Biochemist: How does a helical minibinder hold a surface where exposed hydrophobic side chains lie among flexible arginines and lysines, all competing with water? That is the problem on the bacterial large ribosomal subunit protein uL24.

The target sequence is: MFRIRKGDRVKILSGKDKGKIGKVLRVIVSKKRVVVEGANIVKKHMRKRSEAEPGGIREIPASVHISNVSLFCPNCNNQTKFITRILEDKSKIRVCKKCGKPI

The starting binder, 80 residues long, is: DYFRLRRLVREVVRVFVEAGEAAEELNDEVNDALFDADELLEAYEDASDKMRKEIDEMIEKAFRRLQEVLRKIREAMARQ

A model of the two together, with the target as the first chain:
């Protein structure tokens, strides 16, 4: 199971968006892909849903394969892996493996 | 326990893939439940015997959550 969750910050590792850092908007576990804000932007024709929502062309982020992203630690300013720690109140936190600060 | 949760994670993934578009609306709920369970399994594997005892309660909650999610996936498949 890959360790990227909705809301995580990730760095794009390849392609036209290499080096971009964005928030994960969606995880598609079945396809091993994620949708990252500001990455892999494509144009999509949207159908008219109502007079208030007329449709048209929108630019939306399409999914990218998880092999092309890495978790990003703002403290290390670099890609990283995380460790899950269980606290005494039984809550979970995720910390950067390199610096130990919360992600 | 740990082995039951690990088995259930695998089954939920398998059934969700099989469901395809029928259960697409459940994607965020399914992924959140799977991610939470996987974090607990990882923590359990690395934990001391003392900590494993404390994690077992969390594992039971995650197991029940995944059972509910699995039922929702199968319900969505049946509506096809």
């Amino acid at each position: 199971m890959f360790r990227i969750r909705k809301g995580d910050r990730v760095k794009i590792l390849s392609g036209k968006d290499k080096g971009k850092i964005g928030k994960v908007l969606r995880v598609i576990v079945s396809k091993k892909r994620v949708v990252v804000e500001g990455a892999n932007i494509v144009k999509k024709h949207m159908r008219k849903r109502s007079e208030a929502e007329p449709g048209g062309i929108r630019e939306i982020p399409a999914s990218v394969h998880i092999s092309n992203v890495s978790l990003f630690c703002p403290n290390c300013n670099n890609q990283t892996k995380f460790i899950t720690r269980i606290l005494e109140d039984k809550s979970k936190i995720r910390v950067c493996k390199k610096c130990g600060k919360p992600i | 326990d740990y082995f039951r949760l690990r088995r259930l994670v695998r089954e939920v993934v398998r059934v969700f893939v099989e469901a395809g578009e029928a259960a697409e609306e459940l994607n965020d709920e399914v992924n959140d439940a799977l991610f939470d369970a996987d974090e607990l399994l990882e923590a359990y594997e690395d934990a001391s015997d003392k900590m494993r005892k404390e994690i077992d309660e969390m594992i039971e909650k995650a197991f029940r959550r995944l059972q509910e999610v699995l039922r929702k996936i199968r319900e969505a498949m049946a509506r096809q």

Structural biologist: Every structure and effect here comes from prediction, with no binding measured. The binder's second helix supplies most of the starting contacts, facing the target's N-terminal loop and neighbouring strands. Its first helix reaches the target's Ser30, and its third meets the target's Ile86, Lys90 and Lys92.

Biochemist: Taking the best binder so far as the parent sequence each time, does Val17Ser with Glu39Trp leave binding unchanged?

Structural biologist: No, predicted binding goes down. Val17, in the first helix, rests against the target's Ser30, while Glu39, in the second, forms salt bridges with the target's Arg5, Lys92 and Arg94. The mutant cannot be placed reliably. Losing that acid is a plausible cause, but the two mutations aren't separated.

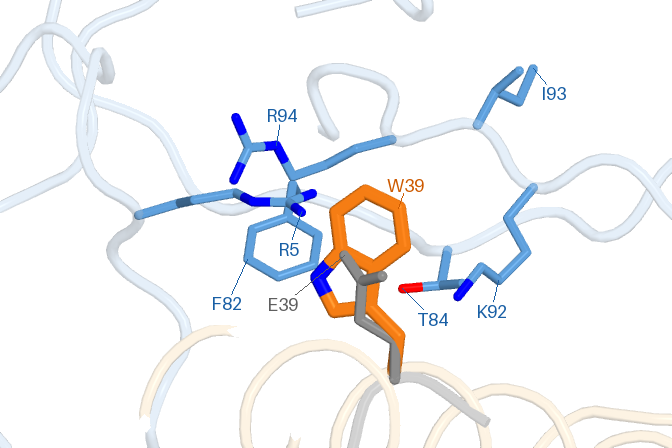
Glu39Trp near the target's Arg5, Thr84, Lys92 and Arg94, with the old side chain gray, the new one orange and target residues blue. These views use one predicted model apiece and draw its polar contacts as dashes; the description keeps to bonds found in a majority of the models.

Biochemist: Do Asp32Leu, Asp38Glu and Glu42Gln, all in the second helix, improve binding, or are they a liability?

Structural biologist: They improve predicted binding, and this mutant becomes the parent sequence. Asp32's salt bridge to the target's Arg5 goes, as do those from positions 38 and 42 to its Arg3. Leu32 finds no lasting partner and Gln42 only grazes that Arg3, but the binder's Glu38, Val13 and Leu34 now meet the target's Phe2. Covering that ring may outweigh exposed ion pairs, though no single mutation can take the credit.

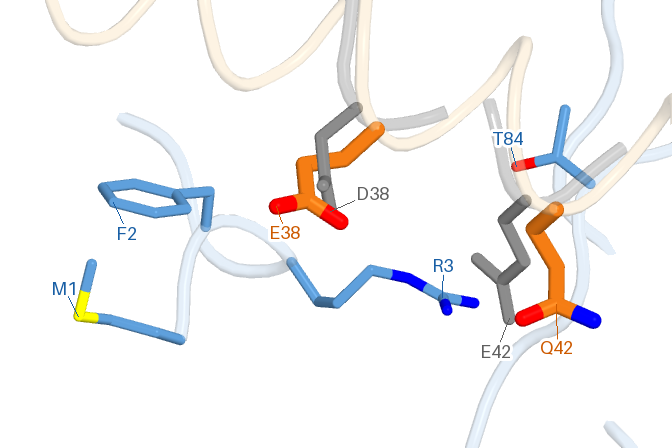
Glu42Gln and Asp38Glu beside the target's Met1, Phe2, Arg3 and Thr84.

Biochemist: Does the Asn31Phe mutant represent an improvement in binding?

Structural biologist: Yes, a predicted improvement, and it is carried forward. Asn31, in the second helix, lies against the target's Val27 and Val29. Phenylalanine keeps both and also reaches the target's Phe2 and Arg5. A large nonpolar ring probably suits this patch because it buries the valines without the cost of stripping water from an amide.

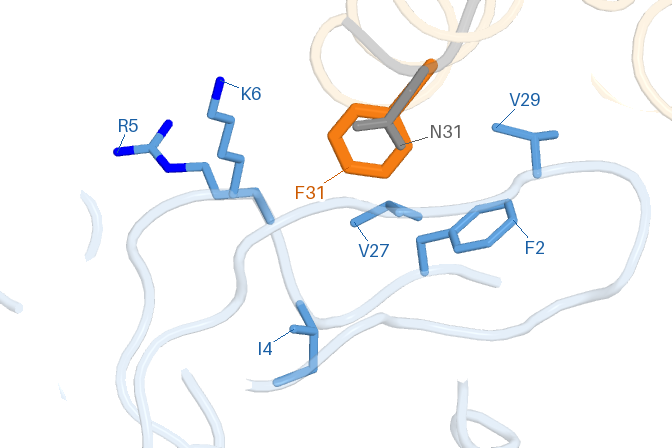
Asn31Phe among the target's Phe2, Arg5, Val27 and Val29.

Biochemist: Does Met51Ile, in the third helix, leave binding unchanged?

Structural biologist: Yes, essentially unchanged in the prediction, so Met51 stays. Methionine only brushes the target's Ile86, and the shorter, branched isoleucine makes no consistent contact. There seems to be little to lose here.

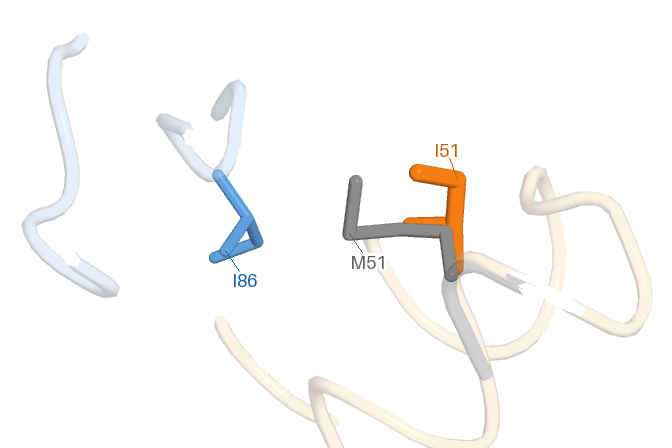
Met51Ile near the target's Ile86.

Biochemist: Is the combination of Glu38Gln, Glu54His and Glu57Arg a help or a liability?

Structural biologist: It's a severe predicted liability, with no dependable binding arrangement. In the parent sequence, Glu38 touches the target's Met1, while Glu54 and Glu57 in the third helix both pair with its Lys90. Removing these acids and putting arginine opposite a lysine probably spoils the charge match, although the blame can't be divided.

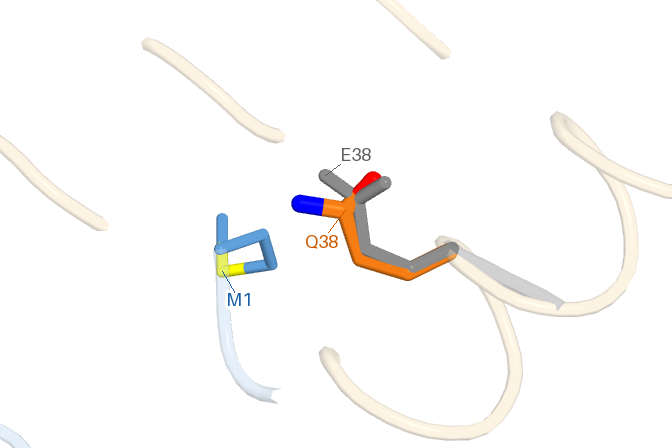
Glu38Gln by the target's Met1, with the mutant laid onto the parent sequence's pose.

Biochemist: Is Val17Leu an improvement?

Structural biologist: No, a predicted regression, and valine stays. Both side chains sit against the target's Ser30, so the contacts don't explain the difference.

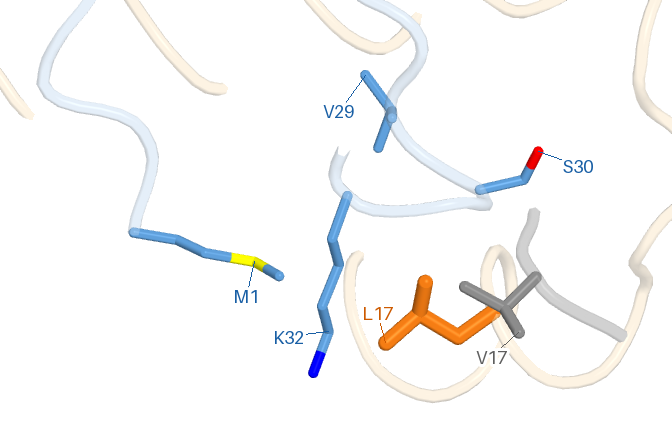
Val17Leu near the target's Met1, Val29, Ser30 and Lys32.

Biochemist: Does Phe35Val, in the middle of the second helix, leave binding unchanged?

Structural biologist: No, computed binding falls sharply. Phe35 spans the target's Phe2, Arg5, Phe82 and Arg94, and valine retains only Arg5. The binder's Glu39 and Gln42 also lose their hydrogen bonds to the target's Thr84. Valine is presumably too small to link the target's loop and strands.

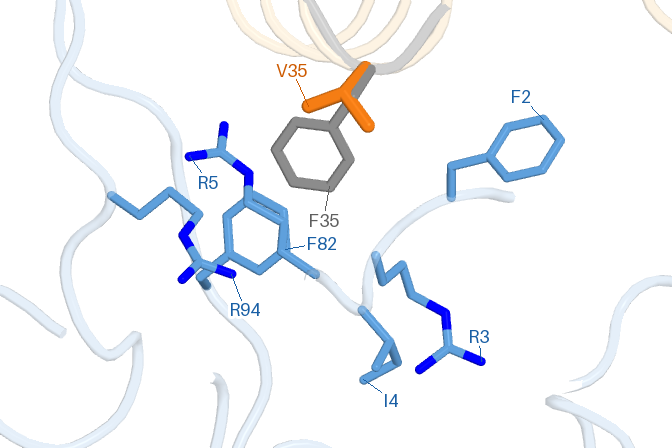
Phe35Val among the target's Phe2, Arg5, Phe82 and Arg94.

Biochemist: Does Phe35Met improve binding, or is it a liability?

Structural biologist: It's a major liability in the prediction, so Phe35 remains. Methionine reaches the target's Phe2 and Arg3 but gives up its Arg5, Phe82 and Arg94, and the same hydrogen bonds to its Thr84 disappear. Hydrophobic length alone seems insufficient. A flat, rigid ring probably fits better among aromatic and arginine side chains.

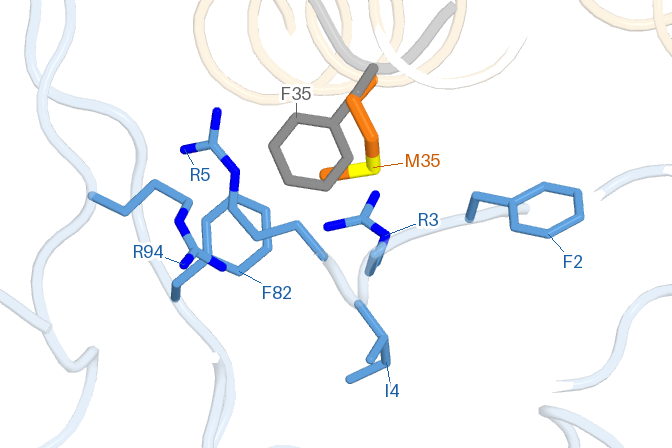
Phe35Met among the target's Phe2, Arg3, Arg5, Phe82 and Arg94.

Biochemist: Does a mutant with Phe31Asn, Phe35Tyr and Gln42Asp represent an improvement?

Structural biologist: No, it is predicted to regress and is set aside. Asn31 loses the target's Phe2 and Arg5. Tyr35 shifts to lie along the target's Arg3, Ile4 and Arg5, hydrogen bonding to its Arg94. Asp42 keeps glutamine's bond to the target's Thr84 backbone and adds a salt bridge to its Arg3. Undoing the favorable Asn31Phe may account for the decline, so the other two can't be judged here.

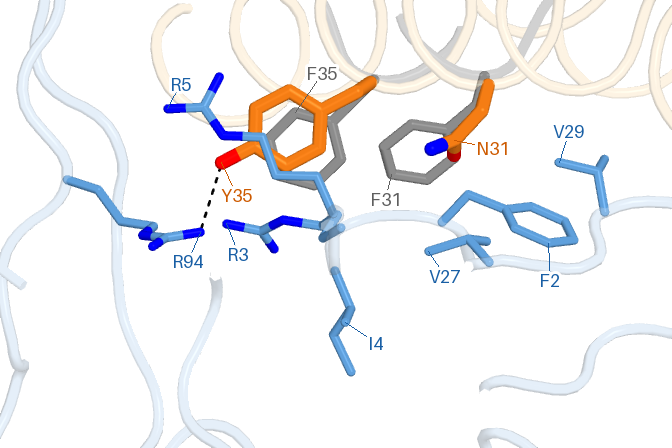
Phe35Tyr and Phe31Asn near the target's Phe2, Arg3, Arg5, Val27, Val29 and Arg94.

Biochemist: Do Phe16Tyr, Glu39Asp and Met58Glu together leave binding unchanged?

Structural biologist: No, predicted binding drops steeply, and the mutant's placement is uncertain. In the parent sequence, Phe16 in the first helix covers the target's Val29 and Ser30, Glu39 engages its Thr84 and Lys92, and Met58 in the third helix lies against its Ile86, Lys90 and Lys92. Making nonpolar contacts more polar while shortening the acid could hurt in all three places.

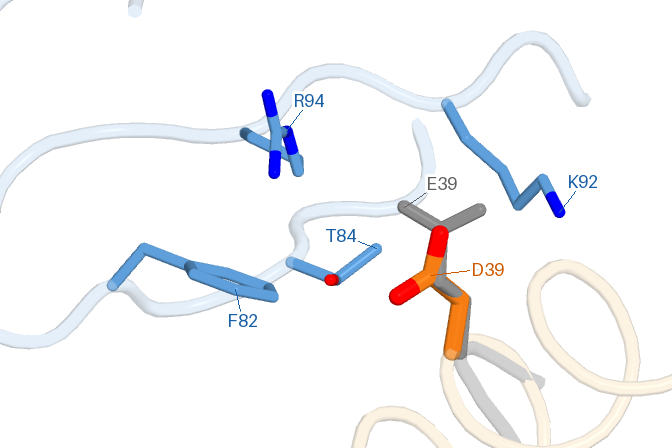
Glu39Asp near the target's Phe82, Thr84, Lys92 and Arg94.

Biochemist: Is Glu39Asp by itself a gain or a liability?

Structural biologist: A predicted liability, though milder than the triple mutant. Aspartate keeps the hydrogen bond to the target's Thr84 and the salt bridge to its Lys92, and even pairs with its Arg3. However, it no longer lies along that lysine's chain. Glutamate's extra methylene appears to provide a fit that charge alone cannot.

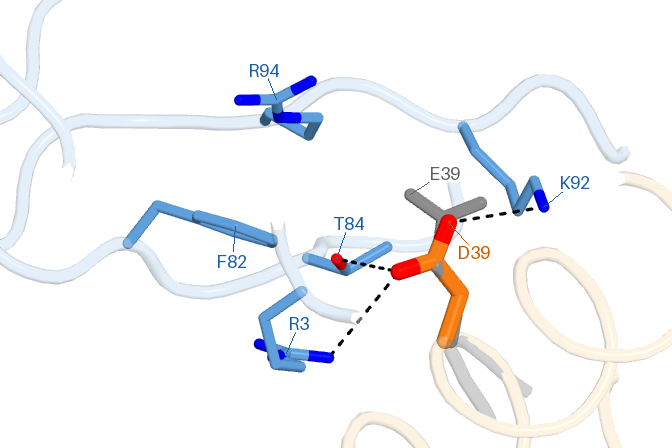
Glu39Asp among the target's Arg3, Thr84, Lys92 and Arg94.

Biochemist: Does Asp36Glu with Glu57Asp represent an improvement?

Structural biologist: No, a computed regression. Asp36, in the second helix, has a salt bridge to the target's Lys92, which Glu36 hardly reaches. Asp57 still pairs with the target's Lys90, but the binder's Glu54 stops doing so. Total charge is the same, which suggests that geometry matters for at least one of these acids.

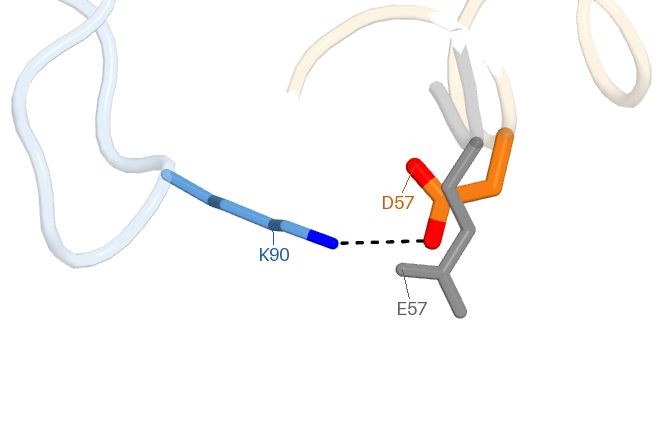
Glu57Asp beside the target's Lys90.

Biochemist: Does Glu39Trp on its own leave binding unchanged?

Structural biologist: No, predicted binding goes far down, and no trustworthy complex emerges. Tryptophan cannot replace glutamate's salt bridge to the target's Lys92, and its bulk may crowd the target's Thr84. This mutation could also have been enough to sink the earlier mutant with Val17Ser.

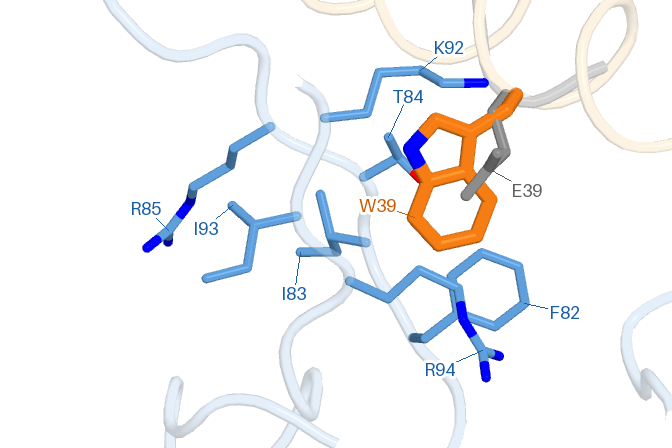
Glu39Trp near the target's Phe82, Thr84, Lys92 and Arg94, with the mutant laid onto the parent sequence's pose.

Biochemist: Do Asp36Tyr, Glu39Leu and Glu57Trp improve binding, or are they a liability?

Structural biologist: They're a serious predicted liability, leaving the binder's position unresolved. Asp36 and Glu39 pair with the target's Lys92, and Glu57 with its Lys90. None of the replacements can balance those charges, so this edge of the site seems to need acids more than added hydrophobic bulk.

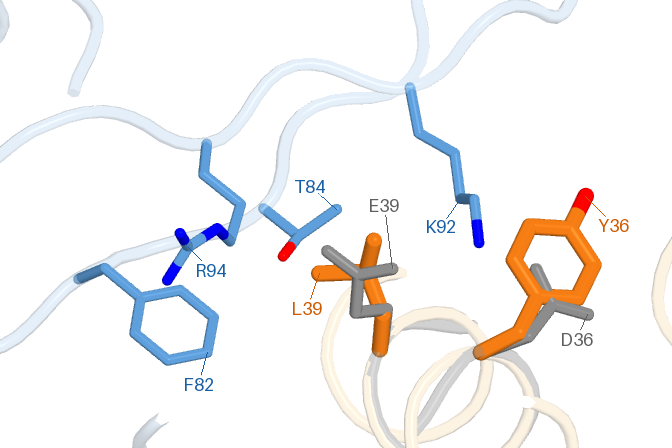
Glu39Leu and Asp36Tyr near the target's Thr84, Lys92 and Arg94, with the mutant laid onto the parent sequence's pose.

Biochemist: Is Leu8Ala with Gln42Asp an improvement?

Structural biologist: Yes, a predicted improvement, and this is the new parent sequence. Position 8, in the first helix, has no regular target contact either way. Gln42 bonds to the backbone of the target's Thr84. Asp42 keeps that bond, adds one to the threonine's side chain, touches the target's Ile83 and forms a salt bridge with its Arg3. That makes aspartate the likelier contributor, although an indirect effect of Ala8 remains possible.

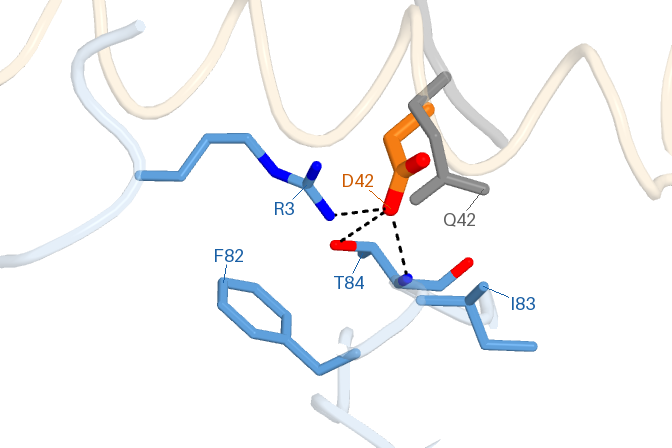
Gln42Asp among the target's Arg3, Phe82, Ile83 and Thr84.

Biochemist: Does Asp42Lys leave binding unchanged?

Structural biologist: No, modelled binding goes down. Lysine holds none of aspartate's contacts, and the binder's Glu38 loses its hydrogen bonds to the backbone of the target's Met1 and Phe2. A long, positive side chain is probably unwelcome beside the target's Arg3.

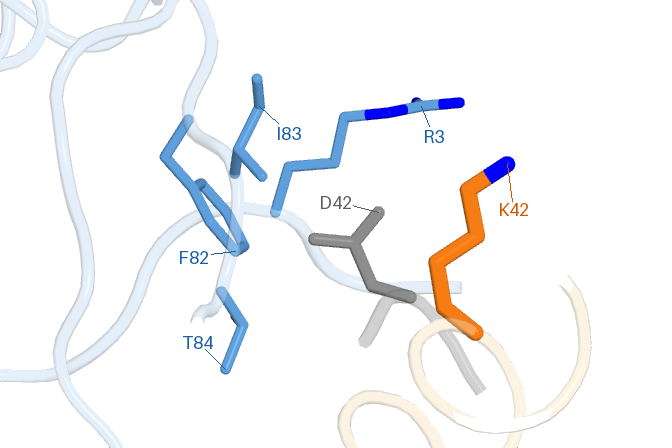
Asp42Lys near the target's Arg3, Ile83 and Thr84.

Biochemist: Does Asp42Asn help, or is it a liability?

Structural biologist: Neither; it's about neutral in the prediction, and Asp42 stays. Asparagine gives up the salt bridge to the target's Arg3, but keeps the hydrogen bonds to its Thr84 and adds one to the backbone of its Phe82. A short hydrogen-bonding side chain seems to matter more here than a negative charge.

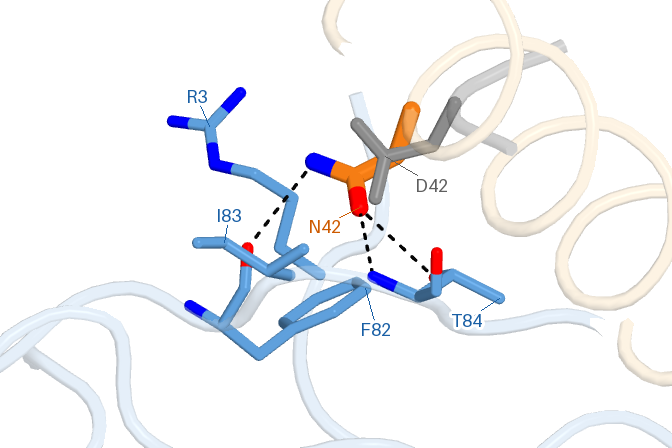
Asp42Asn among the target's Arg3, Phe82, Ile83 and Thr84.

Biochemist: Does the Glu38Ala mutant represent an improvement?

Structural biologist: No, a predicted regression, so Glu38 is retained. Glutamate lies along the target's Met1, Phe2 and Arg3 and hydrogen bonds to the backbone of the first two. Alanine touches only that methionine. It probably lacks both the reach and the polar tip to hold the target's N-terminal loop.

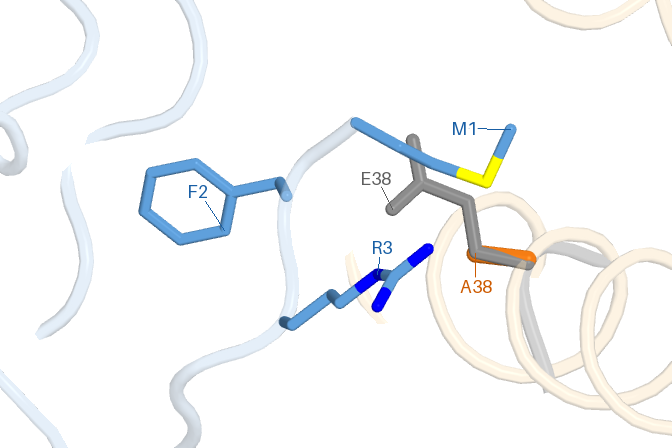
Glu38Ala beside the target's Met1, Phe2 and Arg3.

Biochemist: Does Asp46His, near the end of the second helix, leave binding unchanged?

Structural biologist: No, predicted binding goes up, and the mutation is kept. Aspartate only skims the target's Ile83, whereas histidine settles against it. The binder's Met58 also regains contact with the target's Lys90, though Glu38 slips off the target's Phe2. A largely neutral ring is plausibly a better neighbour for isoleucine than a carboxylate is.

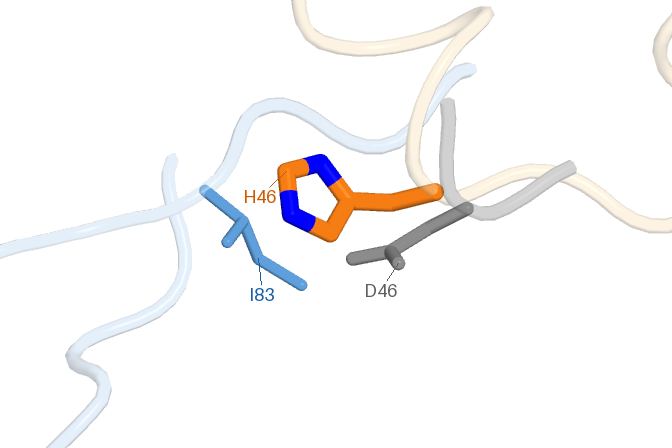
Asp46His beside the target's Ile83.

Biochemist: Which design comes out best overall?

Structural biologist: That last mutant, which is predicted to bind far better than the start, with a confidently modelled interface. It carries Leu8Ala, Asn31Phe, Asp32Leu, Asp38Glu, Glu42Asp and Asp46His.

Its sequence is: DYFRLRRAVREVVRVFVEAGEAAEELNDEVFLALFDAEELLDAYEHASDKMRKEIDEMIEKAFRRLQEVLRKIREAMARQ

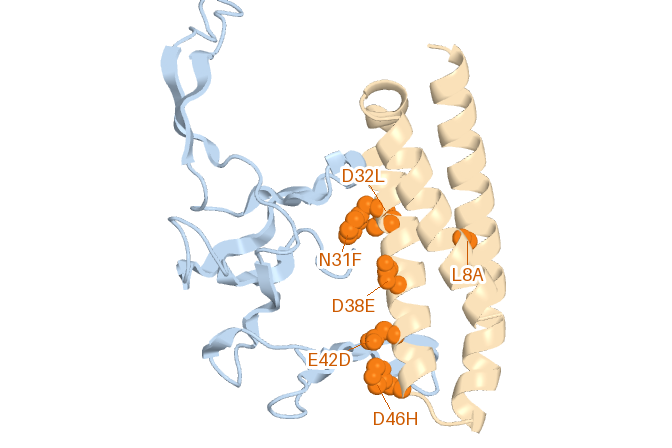
The final complex, with the target pale blue, the binder pale orange and side chains that differ from the start as orange spheres.

Biochemist: So what does this target want from a binder?

Structural biologist: The predictions favor a second helix with an aromatic centre: Phe31 over the target's Phe2, Val27 and Val29, and Phe35 against its N-terminal loop. Around those rings they favor polar groups of the right length. Glu38 reaches the target's N-terminal backbone, Glu39 pairs with its Lys92, and aspartate or asparagine at binder position 42 hydrogen bonds to its Thr84. Further along, His46 covers the target's Ile83.

The predictions also favor keeping Val17 by the target's Ser30. Asp36 and Glu57 opposite the target's lysines, and Phe16 and Met58 on its nonpolar patches, look worth preserving too, although they change only in combination. The things to avoid in the binder are valine or methionine at 35, a shorter acid or tryptophan at 39, alanine at 38, lysine at 42, leucine at 17, and wholesale removal of the acids facing the target's Lys90 and Lys92.